Student: The target is a flavodoxin-like domain-containing protein from an Acidobacteriota bacterium: MTHTQPIVLITFYSRCGSTEKLALAAAVGAVQGRALIRLRRLPDVEEFSGCKETLDRMHREYVAPREADILGADALVLAAPVGFSTSSPEWSGYFNLLTKLRSEGKLDRKVGAVVDCGDESTLVSFSTAIDKLGLVAVSHERDATAQGRTVAAAARALKQATGG

The starting design is a 69-residue minibinder: SPEQLEQDIFLDDDGNLVLPAYREDDEEPVLVLIKEGDKLKLYIFKKSSKESIEKAKELVERFKKIFNQ

Folding the sequences together gives this model.
């Protein structure tokens, strides 16, 4: 492991696996860009009657992001399902934490990006939050793997520019 | 409930996919999976459950499917 690798935290929520696939595709792109990836799933909150086998598997396979994951990351990547917003029950606690860390000056010099789920309102909601958090935005990519590569390159460049 | 491990993923200098798994706040991995082409190697450094090993292998397979596309 090299000491200069950017660390990319990918935080996702997924019910039926479609968003999980997008998060994994972004992770593949970031790995191709020679980043170290931390992959975290937000816990279920609202009851959802479908996809029980997939929900159970994801619950067992992934851990939730911790504050330490955020603080250690050079990039924060967000992948949400169609129809979600930053105020959705599964996401609101995470954004409350990010807002608190921003107010403490602990999100400076981090890249922010959203994995495009194909839903404009979801993309706008999460992209707006990235701007409000003062994260350094990257070029939008419709392809999740390309987005991961762009994030890794941007995080590396930002880390080098700030002496990291 | 089963112990959940924190997963990192990266490429080593030879281009192999490396997936170390950690306990919370531990700087040393419990286990490491390395994907070298079609071969999957497992290194266990600390006592771990069969469930934790199987979950890690399943993640590698899903990741590899996307990586190879």
């Amino acid at each position: 492991m090299t000491h200069t690798q950017p660390i990319v935290l990918i935080t996702f929520y997924s019910r039926c696996g479609s968003t999980e696939k997008l998060a994994l595709a972004a992770a593949v792109g970031a790995v191709q860009g020679r980043a170290l990836i931390r992959l975290r799933r937000l816990p279920d909150v609202e009851e959802f009657s479908g996809c029980k086998e997939t929900l159970d598997r994801m619950h067992r396979e992934y851990v939730a992001p911790r504050e330490a994951d955020i603080l250690g990351a050079d990039a924060l990547v967000l992948a949400a399902p169609v129809g979600f917003s930053t105020s959705s029950p599964e996401w609101s606690g995470y954004f409350n934490l990010l807002t608190k860390l921003r107010s403490e000056g602990k999100l400076d010099r981090k890249v922010g990006a959203v994995v495009d789920c194909g839903d404009e309102s979801t993309l706008v909601s999460f992209s707006t939050a990235i701007d409000k958090l003062g994260l350094v935005a990257v070029s939008h990519e419709r392809d999740a793997t390309a987005q991961g590569r762009t994030v890794a390159a941007a995080a590396r460049a930002l880390k080098q520019a700030t002496g990291g | 409930s089963p112990e959940q491990l924190e997963q990192d993923i990266f490429l080593d200098d030879d281009g192999n996919l490396v997936l170390p798994a950690y306990r919370e706040d531990d700087e040393e991995p419990v286990l490491v999976l390395i994907k070298e082409g079609d071969k999957l190697k497992l290194y266990i450094f600390k006592k771990s459950s069969k469930e934790s090993i199987e979950k890690a292998k399943e993640l590698v397979e899903r990741f590899k499917k996307i990586f190879n596309q």

Where do they meet?

Tutor: The binder's first strand pairs with the target's strand at Ile37. Its helix covers a hydrophobic patch around target Leu24, Val28 and Val31, while its acidic residues meet target Arg38 and Arg66. All structures and outcomes here are computed, not measured.

Student: Would E24G, E58Q and F67W bind better or worse than the starting design, our first incumbent?

Tutor: Far worse, by prediction. Trp67 extends the binder's reach from target Val28 to Val31 and Gln32, and Gln58 removes a like charge near target Glu61. But binder positions 24 and 25 both lose their salt bridges to target Arg66, which may outweigh those gains.

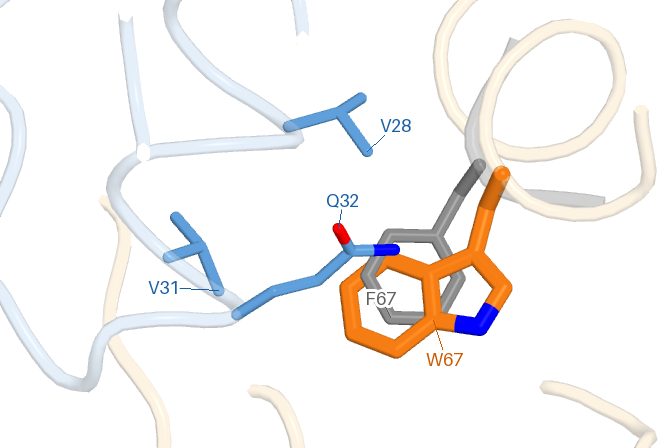
F67W beside target Val28, Val31 and Gln32, with the old side chain gray, the new one orange and target residues blue. The close-ups each come from a single predicted structure, whose polar contacts are dashed; the text counts only contacts that most of the models share.

Student: Do L5M and L11M improve, impair or maintain binding?

Tutor: They likely impair it severely, and no reliable pose emerges. Binder Leu5 only grazes target Val63, whereas Leu11 rests against target Val31 and Arg34. Flexible methionine may fill that spot less snugly.

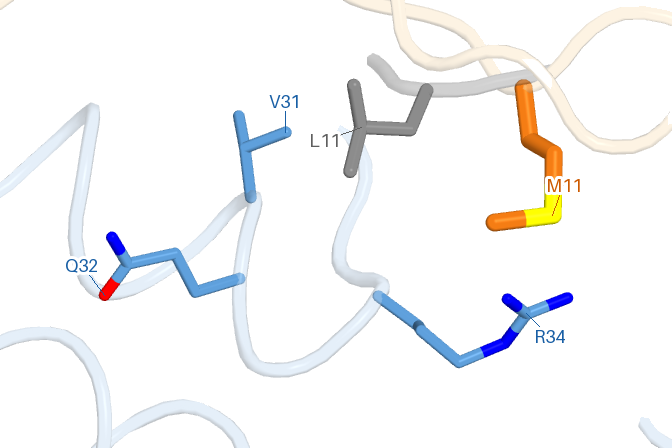
L11M with target Val31, Gln32 and Arg34.

Student: Are L17R and F67K favourable or unfavourable?

Tutor: Strongly unfavourable in the model, which cannot place the binder confidently. Binder Leu17 brushes target Val31 and Phe67 lies on target Val28, so both changes bring charge to a greasy surface.

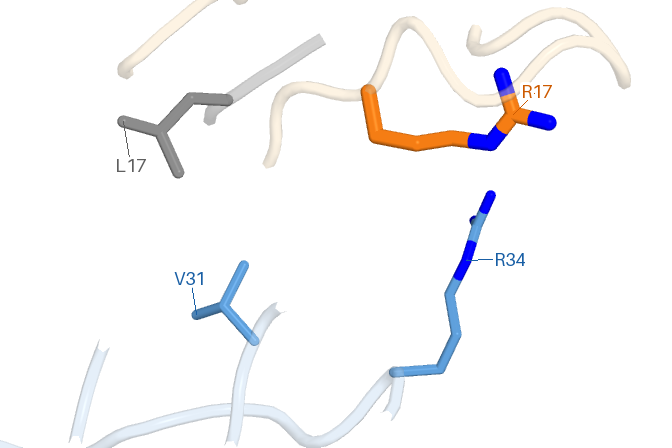
L17R, overlaid on the earlier pose, with target Val31 and Arg34.

Student: How would Q4T, L5M and E24W change engagement?

Tutor: Predicted engagement weakens sharply, leaving the pose uncertain. Binder Gln4 hydrogen-bonds to the backbone of target His59 and Tyr62, perhaps beyond threonine's reach. Tryptophan also cannot replace Glu24's salt bridge to target Arg66.

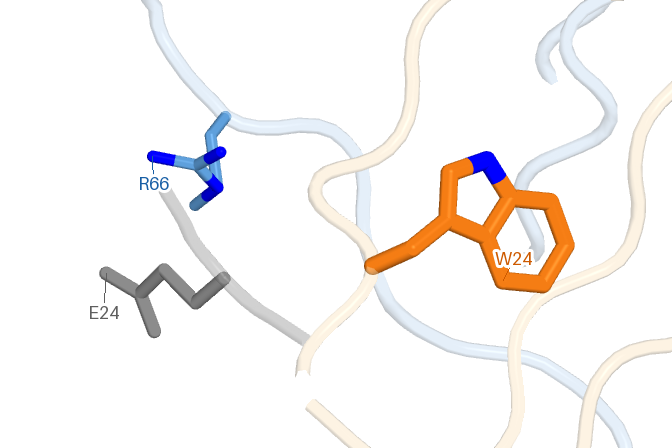
E24W, overlaid on the earlier pose, with target Arg66.

Student: Has binding improved with Q4R, D8E and L59V?

Tutor: Yes, it is predicted to improve, making this the incumbent. Binder Arg4 keeps the hydrogen bonds to target His59 and Tyr62, Glu8 keeps the bridge to target Arg38, and position 59 shifts from target Tyr62 to Glu61. Binder Leu11 gains a backbone hydrogen bond to target Gln5, and Phe67 reaches target Ala27, though Phe63 leaves target Ala27, Val28 and Val31. No single change can take the credit.

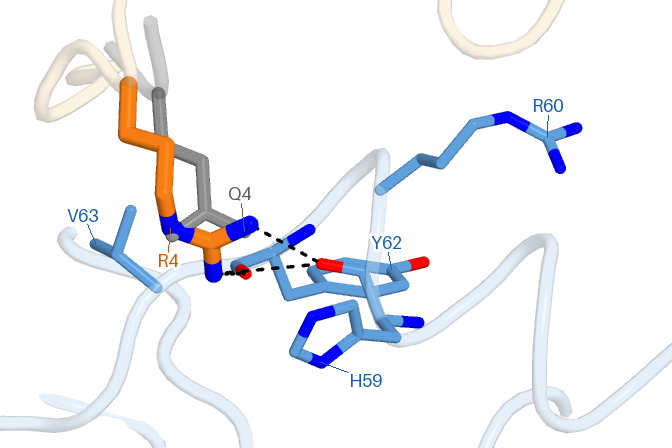
Q4R with target His59, Arg60, Tyr62 and Val63.

Student: Is binding gained or reduced with L11W and D25E?

Tutor: Greatly reduced, in a prediction with no dependable pose. Tryptophan may crowd Leu11's place against target Val31 and Arg34. Glu25 keeps its charge, but its extra length could disturb the bridge to target Arg66.

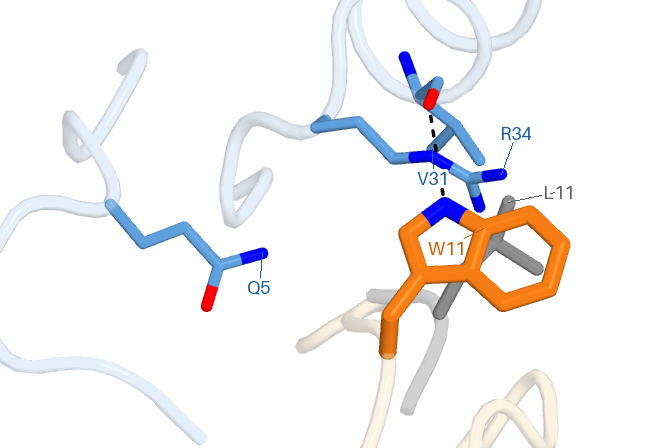
L11W with target Gln5, Val31 and Arg34.

Student: Would I9H and E24R do better or worse than the incumbent?

Tutor: Much worse, the model suggests, and the placement is doubtful. Binder Ile9 pairs backbones with target Ile37, and histidine favors strands less. Arg24 would face target Arg66 with repulsion in place of attraction.

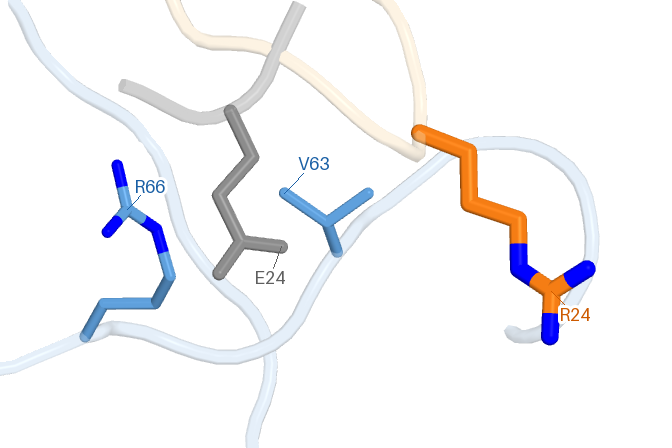
E24R, overlaid on the earlier pose, with target Val63 and Arg66.

Student: What is the estimate for L11K, D25G and F63W?

Tutor: Likely a major impairment, without a settled pose. Lysine puts charge beside target Val31, glycine deletes a bridge to target Arg66, and tryptophan enlarges the ring that touches target Tyr62. Any of these could contribute.

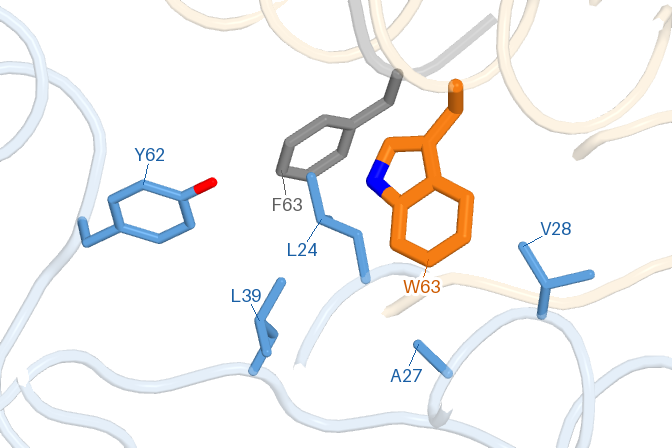
F63W with target Leu24, Ala27, Val28, Leu39 and Tyr62.

Student: Do R4I and D13E favor binding?

Tutor: They look highly unfavourable, with no trustworthy predicted pose. Binder Asp13 hardly meets target Arg34, so the likelier cause is isoleucine, whose side chain cannot hydrogen-bond to target His59 and Tyr62.

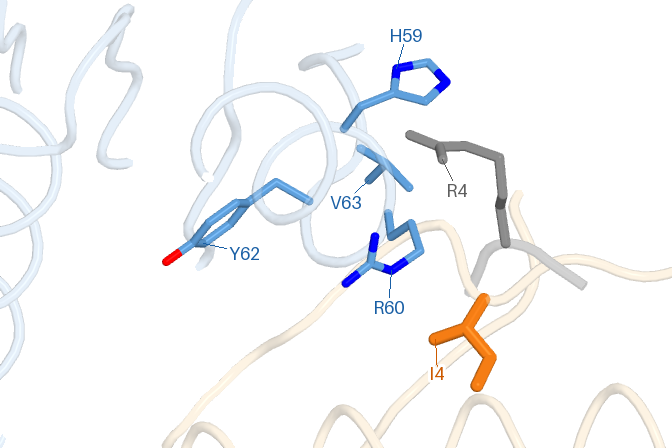
R4I, overlaid on the earlier pose, with target His59, Arg60, Tyr62 and Val63.

Student: How do R4L, E24T and D25L affect engagement?

Tutor: Computed engagement is far weaker and the arrangement unresolved. They remove both Arg4's hydrogen-bond donors and the binder loop's two charges facing target Arg66.

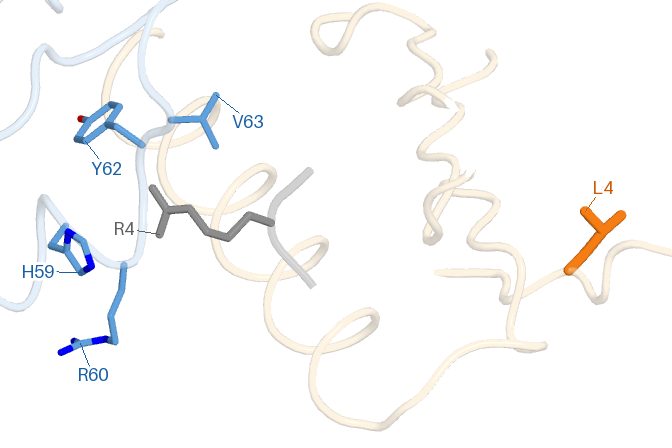
R4L, overlaid on the earlier pose, with target His59, Arg60, Tyr62 and Val63.

Student: Is binding improved with F10I and L11M?

Tutor: No, it is expected to decline steeply, and no firm pose appears. Binder Phe10 lies against target Gln5 and Leu36, where isoleucine offers less surface. Met11 features in a second poor variant, again with another change.

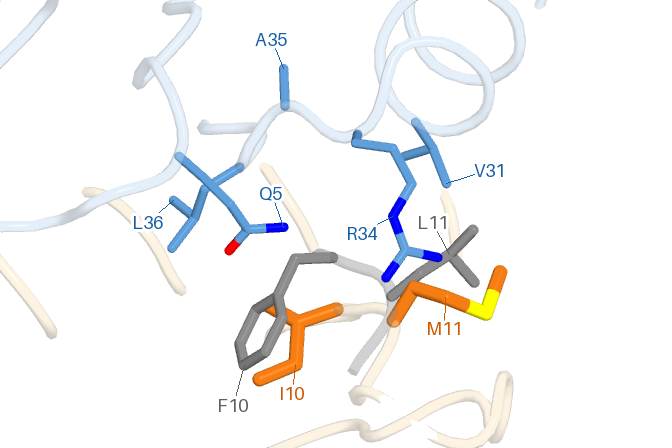
L11M and F10I, overlaid on the earlier pose, with target Gln5, Val31, Arg34, Ala35 and Leu36.

Student: Do R4E, E27D and E28D gain or reduce binding?

Tutor: They reduce predicted binding heavily, leaving no clear pose. Binder Glu27 and Glu28 have no lasting target contacts. That points toward Glu4, which cannot donate hydrogen bonds to target backbone carbonyls as glutamine and arginine can.

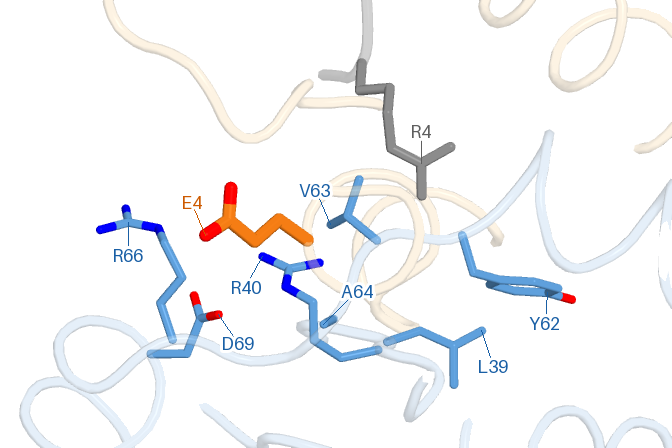
R4E, overlaid on the earlier pose, with target residues including Tyr62, Val63, Arg66 and Asp69.

Student: Better or worse with L11F, D25T and Q69M?

Tutor: Far worse in the model, although a pose persists. Binder Phe11 keeps leucine's contacts, and position 69 loses only glancing ones. Thr25 gives up the bridge to target Arg66, and Arg4 loses its bond to target His59. Those losses plausibly outweigh a new backbone bond between binder Gln7 and target Leu39.

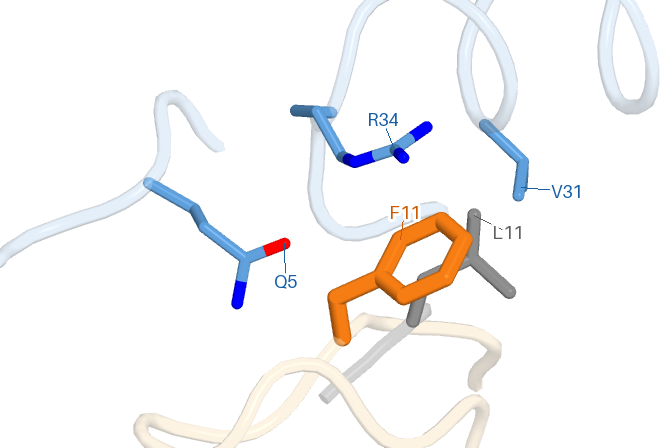
L11F with target Gln5, Val31 and Arg34.

Student: Would L11K, F63A and I66M improve or impair binding?

Tutor: Likely impair it greatly, with the pose left in doubt. Besides adding charge near target Val31, they remove the binder's ring against target Tyr62 and loosen the side chain on target Leu24, probably weakening hydrophobic packing.

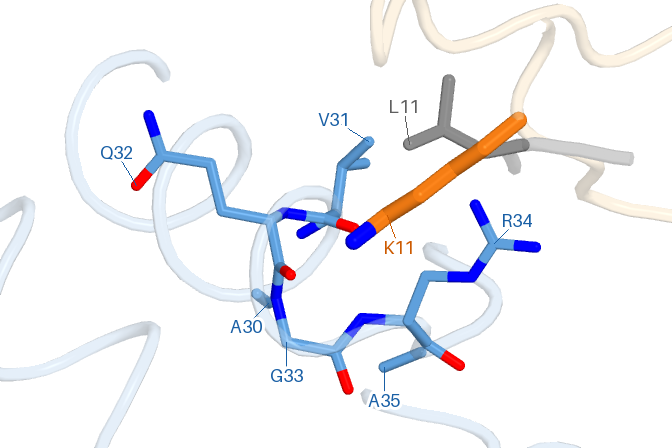
L11K, overlaid on the earlier pose, with target Ala30 through Ala35.

Student: Are E6F, E8L and L11V favourable?

Tutor: They are predicted to be very unfavourable, yielding no convincing pose. Binder Glu6 and Glu8 bridge to target Arg66 and Arg38, which uncharged replacements cannot do. Shorter Val11 may also fall short of target Val31.

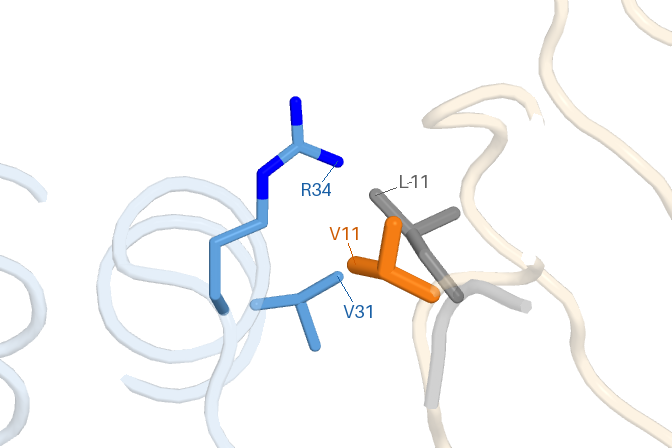
L11V with target Val31 and Arg34.

Student: What do L11K and E27D do to engagement?

Tutor: They weaken it drastically in the prediction, and the binder finds no assured position. Since binder Glu27 makes no stable contact, suspicion falls on Lys11, whose charge seems ill suited to target Val31 and Arg34.

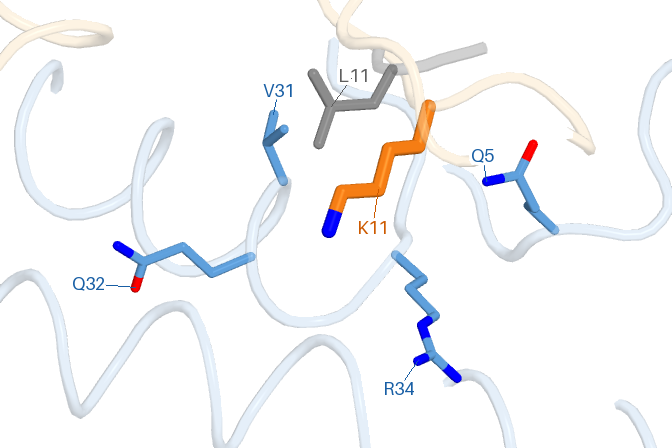
L11K with target Gln5, Val31, Gln32 and Arg34.

Student: Has binding improved with S52N and K55H?

Tutor: Yes, modelled binding improves, and both changes join the incumbent. Binder His55 keeps lysine's hydrogen bond to the backbone of target Arg60 and adds packing against that residue, perhaps helped by carrying less positive charge. Position 52 has no steady contact before or after, though its role is untested alone. Binder Phe10 loses touch with target Gln5.

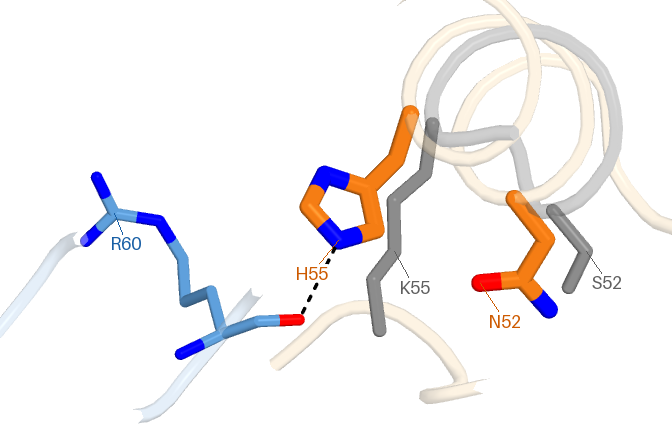
K55H and S52N, with target Arg60.

Student: Which design is best overall?

Tutor: The one carrying Q4R, D8E, S52N, K55H and L59V, which has a confident interface and is predicted to bind far better than the start: SPERLEQEIFLDDDGNLVLPAYREDDEEPVLVLIKEGDKLKLYIFKKSSKENIEHAKEVVERFKKIFNQ

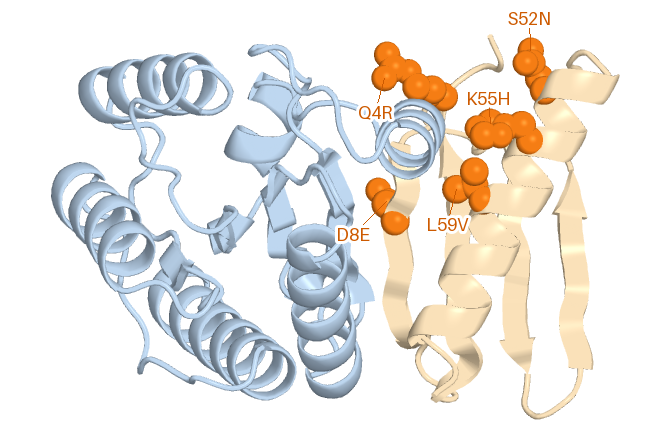
The final complex, with the target pale blue, the binder pale orange and side chains that differ from the start as orange spheres.

Student: So what does this target want?

Tutor: The predictions favor a binder strand paired with target Ile37 through Ile9, followed by Phe10 on target Leu36 and Leu11 on target Val31 and Arg34. Hydrophobic Phe63, Ile66 and Phe67 on the binder's helix cover the patch around target Leu24 and Val28.

Around that core, they favor acids at binder positions 6, 24 and 25 for target Arg66 and at 8 for target Arg38, plus Arg62 for target Glu20 and Glu61. Position 4 suits a long hydrogen-bond donor such as arginine, and 55 suits histidine against target Arg60.

They disfavor charge on the hydrophobic patch, removing acids that face target arginines, and short, greasy or acidic residues at position 4. Every variant replacing Leu11 also fares poorly. Because changes always come in groups, these preferences remain inferences.